The binder covers a patch of helices, strands and loops on an RTX toxin-activating lysine-acyltransferase from Pseudomonadota. This surface mixes leucine, valine and proline side chains with polar groups and backbone available for hydrogen bonding.

Target sequence: MHFGNLEIIAPEQFDEPWNEATVFGSAVWLWMQSAVHRDAPLHTLSALLLPAIKQRQFMLASEQGTPVFYMAWMNLSAEAERRYLDNPPVCMPEADWNSGERLWISDWVAPFGHTRQLSKLVLGRLWAQRIGRHLGHRGNERGLSVKTWQGIGVLPAEARAWFATHPLLQVS

Starting nanobody (VHH): QLQLVESGGGLVQAGGSMRLSCAASRNIVFYLMGWHRQAPGKQRELVAKIKADVTNYADSVKGRFTISRDNTKNTVYLQMNSLKVEDTAVYYCAAVSYFSEEDYWGQGTQVTVSS

Computed backbone of the complex, before any changes:
Amino acid sequence: MHFGNLEIIAPEQFDEPWNEATVFGSAVWLWMQSAVHRDAPLHTLSALLLPAIKQRQFMLASEQGTPVFYMAWMNLSAEAERRYLDNPPVCMPEADWNSGERLWISDWVAPFGHTRQLSKLVLGRLWAQRIGRHLGHRGNERGLSVKTWQGIGVLPAEARAWFATHPLLQVS
Amino acid sequence: QLQLVESGGGLVQAGGSMRLSCAASRNIVFYLMGWHRQAPGKQRELVAKIKADVTNYADSVKGRFTISRDNTKNTVYLQMNSLKVEDTAVYYCAAVSYFSEEDYWGQGTQVTVSS
Repeated sequence: MHFGNLEIIAPEQFDEPWNEATVFGSAVWLWMQSAVHRDAPLHTLSALLLPAIKQRQFMLASEQGTPVFYMAWMNLSAEAERRYLDNPPVCMPEADWNSGERLWISDWVAPFGHTRQLSKLVLGRLWAQRIGRHLGHRGNERGLSVKTWQGIGVLPAEARAWFATHPLLQVS
Repeated sequence: QLQLVESGGGLVQAGGSMRLSCAASRNIVFYLMGWHRQAPGKQRELVAKIKADVTNYADSVKGRFTISRDNTKNTVYLQMNSLKVEDTAVYYCAAVSYFSEEDYWGQGTQVTVSS
């Protein structure tokens, strides 16, 4: 699939041939360009990268054959969401990655400045009718917090209703 | 290697308050941070942990202790109120990377609660 000058691999959205090892290698290439990710030990990648790739819960963008953007997501049950918020991502059981209806962006890797462009594709087209969460920065770089997002086709009242029926559960 | 240094411990009377600090040698945004304690002759136990803005507490300290973080200062805090003699322990700051299974620990700070 193409979006402007970008080549998009998104197997959940498009039925085009793709290769797992190629996507994995591209994701690792992008992680090496990211200060957040580059120090991850190789042996942890089977827990951090492969579950999303194997389950087709990713999007890879390339520009002139070079990877420029990778994102991954989880579909969490309430119980899996509680585990996610209470533990490091590296400890995430593989089964939790597609365990329910609570959509979370788990990884967003845009080391070359493509965030605005890919946000338009993701929230304006691919997830125009979706609602979810992620851990993100807000304001003054005070750290990560739980953030919500919604596709362009979702009314604010619809989003409020969804989150009211899917609240974050308190960890015990 | 991430290094953690605790401070703020000491002697306090029962019912008093104390604030512990944990200074990290690098950015802690992508770490699960926590406080543990070890009383003499007992096993080390979790007191509080924080991932992003989500907190978790041991039942024995809920409502009395508050964990917080200031990522601009690479620092984690434990505010301890309504202290009890049973809170007497060495308090350790701990960190777990989002991307590694390794734990990082400080050397600990002594908290002594006198009756």

Numbering is sequential along each chain, not an antibody scheme. At the start, CDR1 rests against target V36, N87, P88 and L144. CDR2 meets target Y84 to N87 and the strand from L144 to V146, while CDR3 reaches P88 to V90 and several residues between V36 and L48.

All structures and binding effects here are computed predictions, and experiments might show something different. Each design is made from the best so far, called the incumbent.

## Design 1: V29S and F99D

V29S with F99D, compared with the starting nanobody, is predicted to reduce affinity greatly. In CDR1, V29 lies against target L144. In CDR3, F99 sits among target V36, H37, A40 and L48 and makes a backbone hydrogen bond to T44. The variant cannot be placed reliably. A charge in that largely nonpolar pocket is a plausible cause, but neither edit is tested alone. Both are dropped.

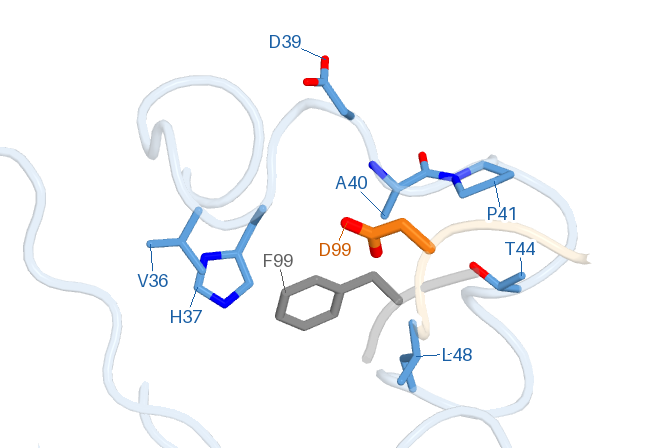
F99D, overlaid on the earlier pose near target V36, H37, A40 and L48, with the old side chain gray, the new one orange and target residues blue. These views use one predicted model apiece and draw its polar contacts as dashes; the text goes by what most predictions agree on, which may be fewer bonds.

## Design 2: S100F

Against the incumbent, S100F is predicted to leave the nanobody a far poorer binder. The small CDR3 serine touches target P41, and with phenylalanine there, no dependable binding geometry emerges. A large ring may be hard to accommodate next to the binder's F99. Serine stays.

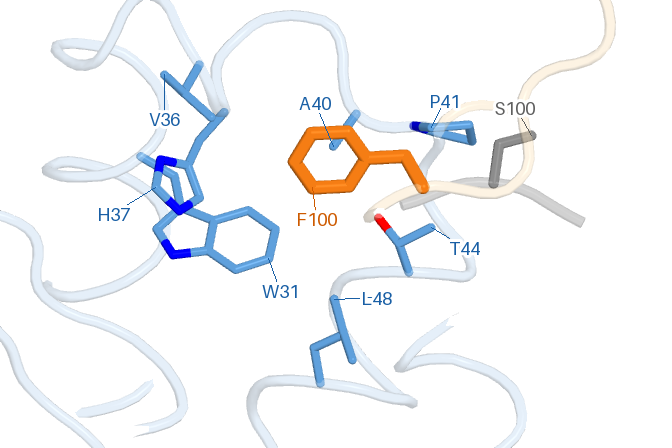
S100F beside target H37, A40, P41 and T44.

## Design 3: F30I and V54K

Once F30I and V54K are introduced, the modelled interaction weakens sharply. F30 in CDR1 spans target V36 and L144, and V54 in CDR2 leans on target L85. The new contacts are unknown because the variant's placement is uncertain. Either losing the ring or putting a charge beside leucine could be responsible, and neither edit is kept.

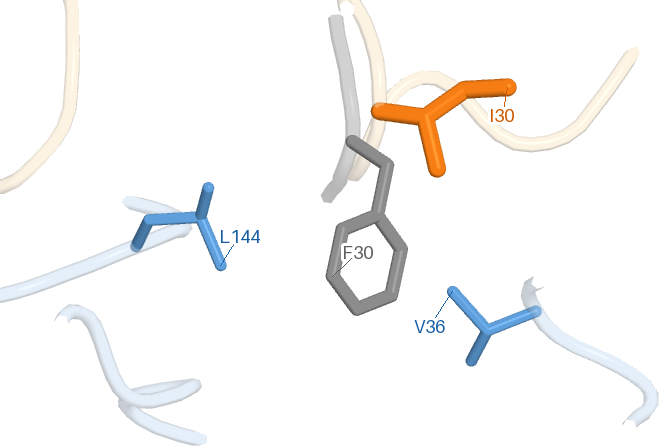
F30I with target V36 and L144.

## Design 4: L32Y and A52M

L32Y with A52M is predicted to lower affinity far below the incumbent's. L32 in CDR1 contacts target N87 and P88, while A52 in CDR2 sits against target L144. Both replacements add bulk, so crowding may explain why no convincing complex forms, though this pair cannot show where. The starting sequence remains the incumbent.

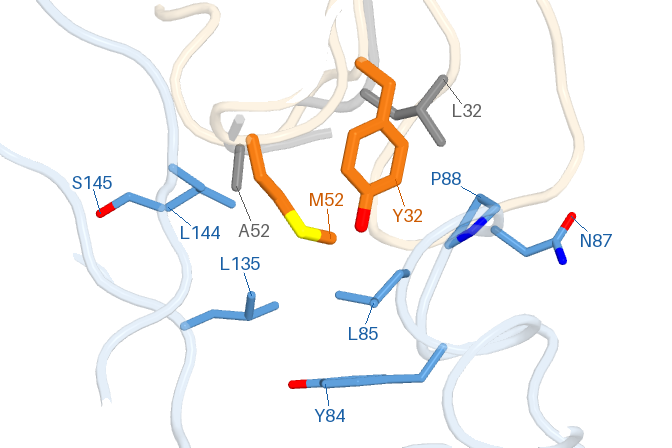
L32Y and A52M near target N87, P88, L135 and L144.

## Design 5: F30Y

Against the incumbent, F30Y is predicted to make a far better binder. The CDR1 ring still lies against target V36 and L144, and its new hydroxyl hydrogen-bonds to target H137. The binder's V29 also picks up target G143. The likely advantage is a polar bond added without sacrificing nonpolar packing. This design becomes the incumbent.

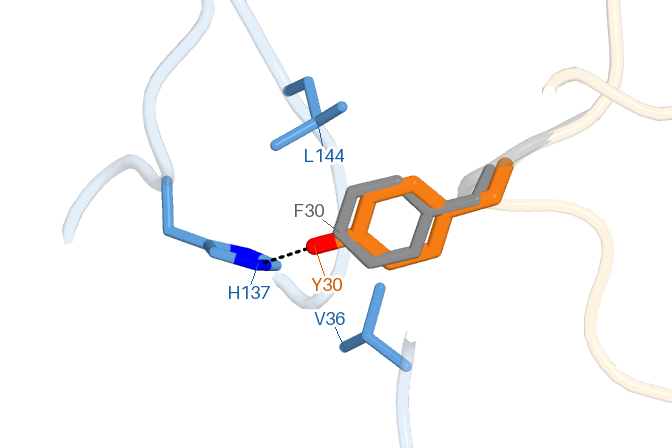
F30Y with target V36, H137 and L144.

## Design 6: Y30P

Once Y30P is introduced, the computed interaction weakens severely. Proline has neither the aromatic ring that covers target V36 and L144 nor the hydroxyl that reaches H137, and it may also distort CDR1. The variant has no well-defined position on the target, and Y30 is retained.

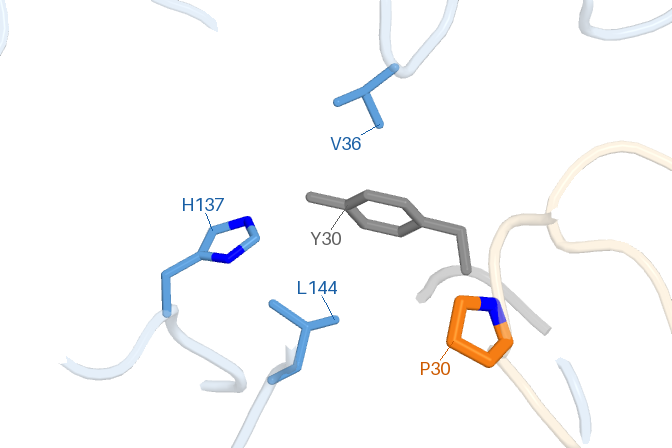
Y30P, overlaid on the earlier pose, with target V36, H137 and L144.

## Design 7: Y57N

Y57N, compared with the incumbent, is predicted to roughly preserve affinity. Either side chain at this CDR2 position only grazes target S172, which suggests a peripheral role. The binder's L32 regains contact with target P88 without evident benefit. The edit is not carried forward.

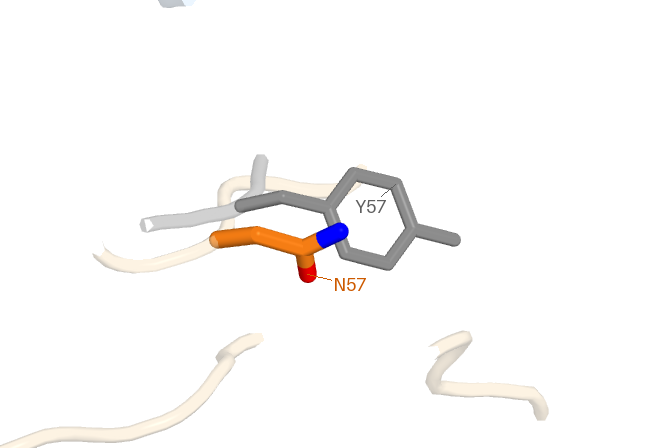
Y57N, with no target residue close enough to draw.

## Design 8: N56T

Against the incumbent, N56T is expected to leave binding about the same. Threonine hydrogen-bonds to target D86 as asparagine does, so either short polar side chain appears adequate at this CDR2 site. Binder L32 again picks up target P88. The incumbent keeps N56.

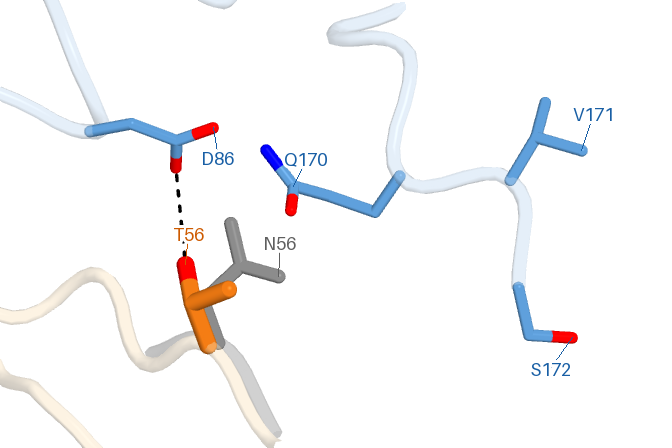
N56T near target D86, Q170, V171 and S172.

## Design 9: Y98W

Once Y98W is introduced, the predicted interaction strengthens. This CDR3 residue keeps its packing against target P89 and its backbone-to-backbone hydrogen bond with V90, and now also reaches L135 and L144. The larger indole probably helps by bridging the target's proline loop and its strand leucines. W98 joins Y30 in the incumbent.

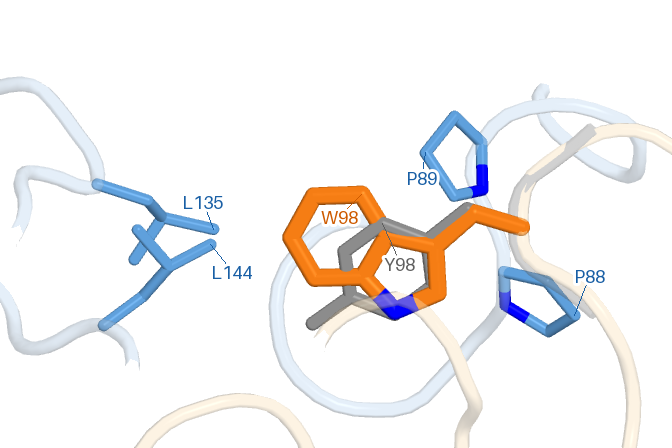
Y98W among target P88, P89, L135 and L144.

## Design 10: S97A

S97A is predicted to keep affinity close to the incumbent's. Serine and alanine alike make only glancing contact from CDR3 with target P88 and V90, so the hydroxyl seems to contribute little. Binder L32 loses its contact with target N87 at no clear cost. S97 stays.

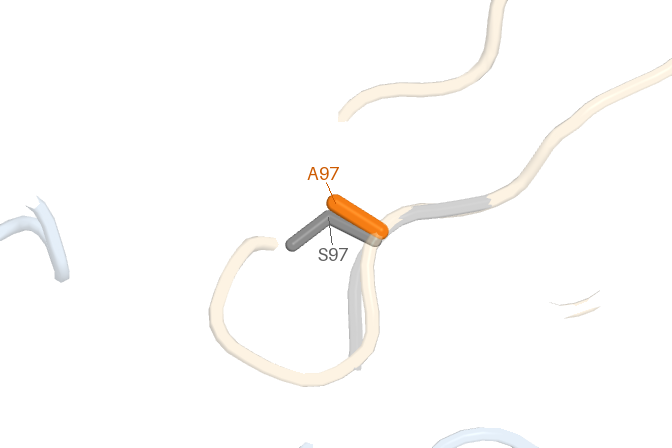
S97A, with no target residue within drawing distance.

## Design 11: S100Y

Against the incumbent, S100Y is predicted to give a poorer binder. Where serine meets only target P41, tyrosine contacts D39, A40 and P41 and hydrogen-bonds to the D39 backbone. Elsewhere, binder A52 loses a contact it has with target L135 in the incumbent. Bulk here may shift the nanobody enough to outweigh the local gains. The edit is set aside.

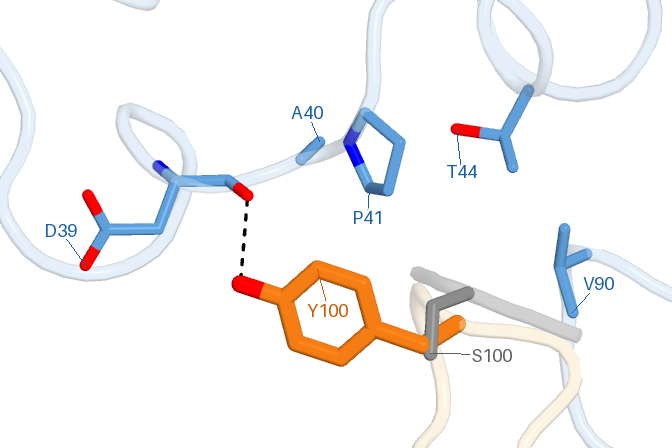
S100Y beside target D39, A40 and P41.

## Design 12: L32I and W98Y

Once L32I and W98Y are introduced, the modelled interaction weakens. I32 keeps target N87 and adds P88. Y98 retains target P89, L144 and the backbone bond with V90, but no longer reaches L135. Given design 9, the smaller ring is the likelier cause, although isoleucine's own effect is unresolved. The incumbent stands.

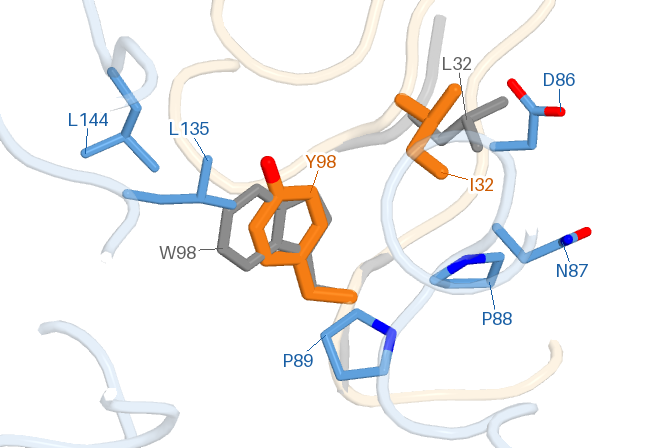
L32I and W98Y with target N87, P88, P89, L135 and L144.

## Design 13: Y30W and T55H

Y30W with T55H, compared with the incumbent, is predicted to reduce affinity steeply. Y30 fits against target V36 and L144 while bonding to H137, whereas T55 in CDR2 merely brushes target Q170 and S172. The variant yields no trustworthy arrangement. Tryptophan's extra size and missing hydroxyl are plausible causes, but histidine may contribute too. Neither is adopted.

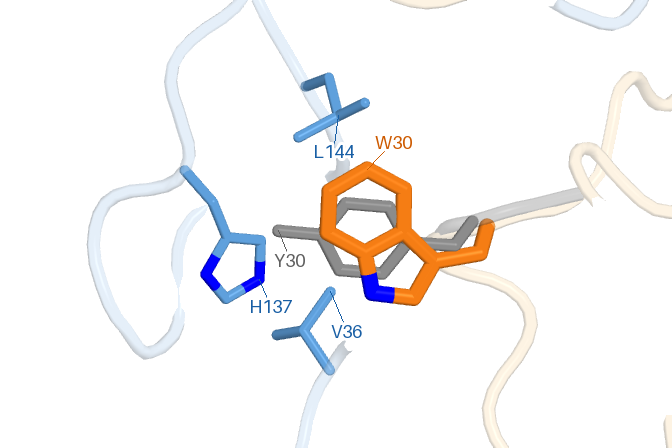
Y30W with target V36, H137 and L144.

## Design 14: A52M

Against the incumbent, A52M alone is predicted to leave a much poorer binder. Alanine's methyl group tucks against target L135 and L144, right beside the backbone bond from binder D53 to L144. With methionine, the complex is no longer well defined, suggesting too little room for a longer side chain. This edit could also account for design 4, leaving the effect of L32Y unknown. A52 stays.

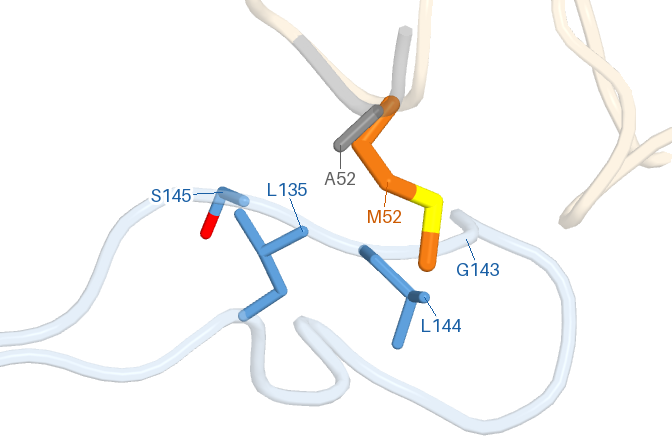
A52M, overlaid on the earlier pose, near target L135, G143, L144 and S145.

## Design 15: N56Q and S100I

Once N56Q and S100I are introduced, the computed interaction weakens greatly. The longer Q56 loses the hydrogen bond to target D86 and hardly meets that residue. I100 still touches target P41, but binder F99 loses its backbone bond to target T44, and binder A52 parts from target L135. Poor reach at 56 and branching at 100 may both matter. The pair is dropped.

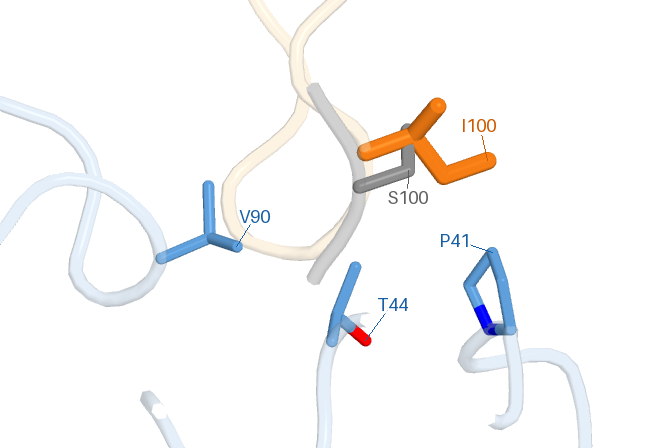
S100I near target P41, T44 and V90.

## Design 16: L32V and D103P

L32V with D103P, compared with the incumbent, is predicted to enhance affinity. V32 contacts target N87 and P88, where the incumbent's leucine meets only N87. Binder K49 gains a hydrogen bond to target N87, while binder A52 loses target L135. Position 103 in CDR3 has no persistent target contact before or after. Valine may fit better and proline may stiffen the loop, but their effects cannot be separated. Both are kept.

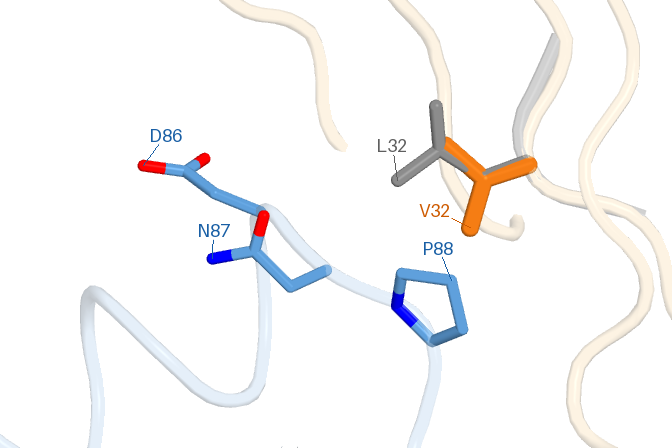
L32V beside target D86, N87 and P88.

## What the predictions favor

Design 16 is the best overall. It carries F30Y, L32V, Y98W and D103P, has a confidently modelled interface, and is predicted to bind far better than the start.

Final sequence: QLQLVESGGGLVQAGGSMRLSCAASRNIVYYVMGWHRQAPGKQRELVAKIKADVTNYADSVKGRFTISRDNTKNTVYLQMNSLKVEDTAVYYCAAVSWFSEEPYWGQGTQVTVSS

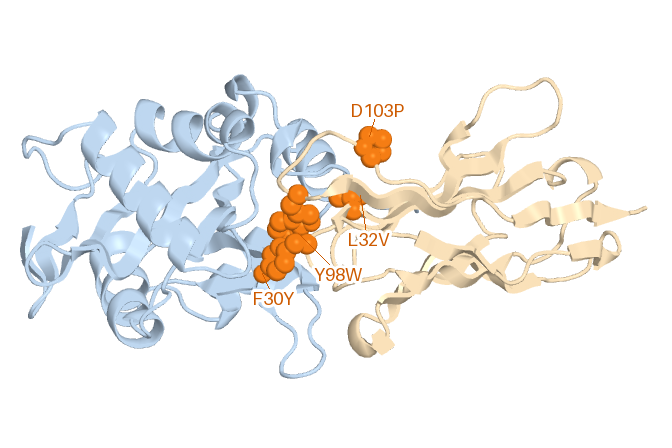
The whole final complex, with the target pale blue, the binder pale orange and side chains that differ from the start shown as orange spheres.

The predictions favor aromatic side chains around target L144. Tyrosine at binder position 30 combines packing with a hydrogen bond to target H137, and tryptophan at 98 links target P89 to L135 and L144. Binder F99 fills the pocket of target W31, V36, H37, A40 and L48, though it is never edited alone.

CDR2 supplies much of the polar interface. K49, K51 and D53, none of them varied, bond to the target backbone, and position 56 reaches target D86 with either asparagine or threonine. Small residues are favored beside the main contacts: alanine at 52 and serine at 100. Valine at 32 and proline at 103 are supported only as a pair, while 57 and 97 tolerate the edits tried.

The predictions argue against proline at 30, methionine at 52 and bulky residues at 100, even when they add contacts. Isoleucine or tryptophan at 30, glutamine at 56 and charges at 54 or 99 also look risky, on the weaker evidence of paired edits.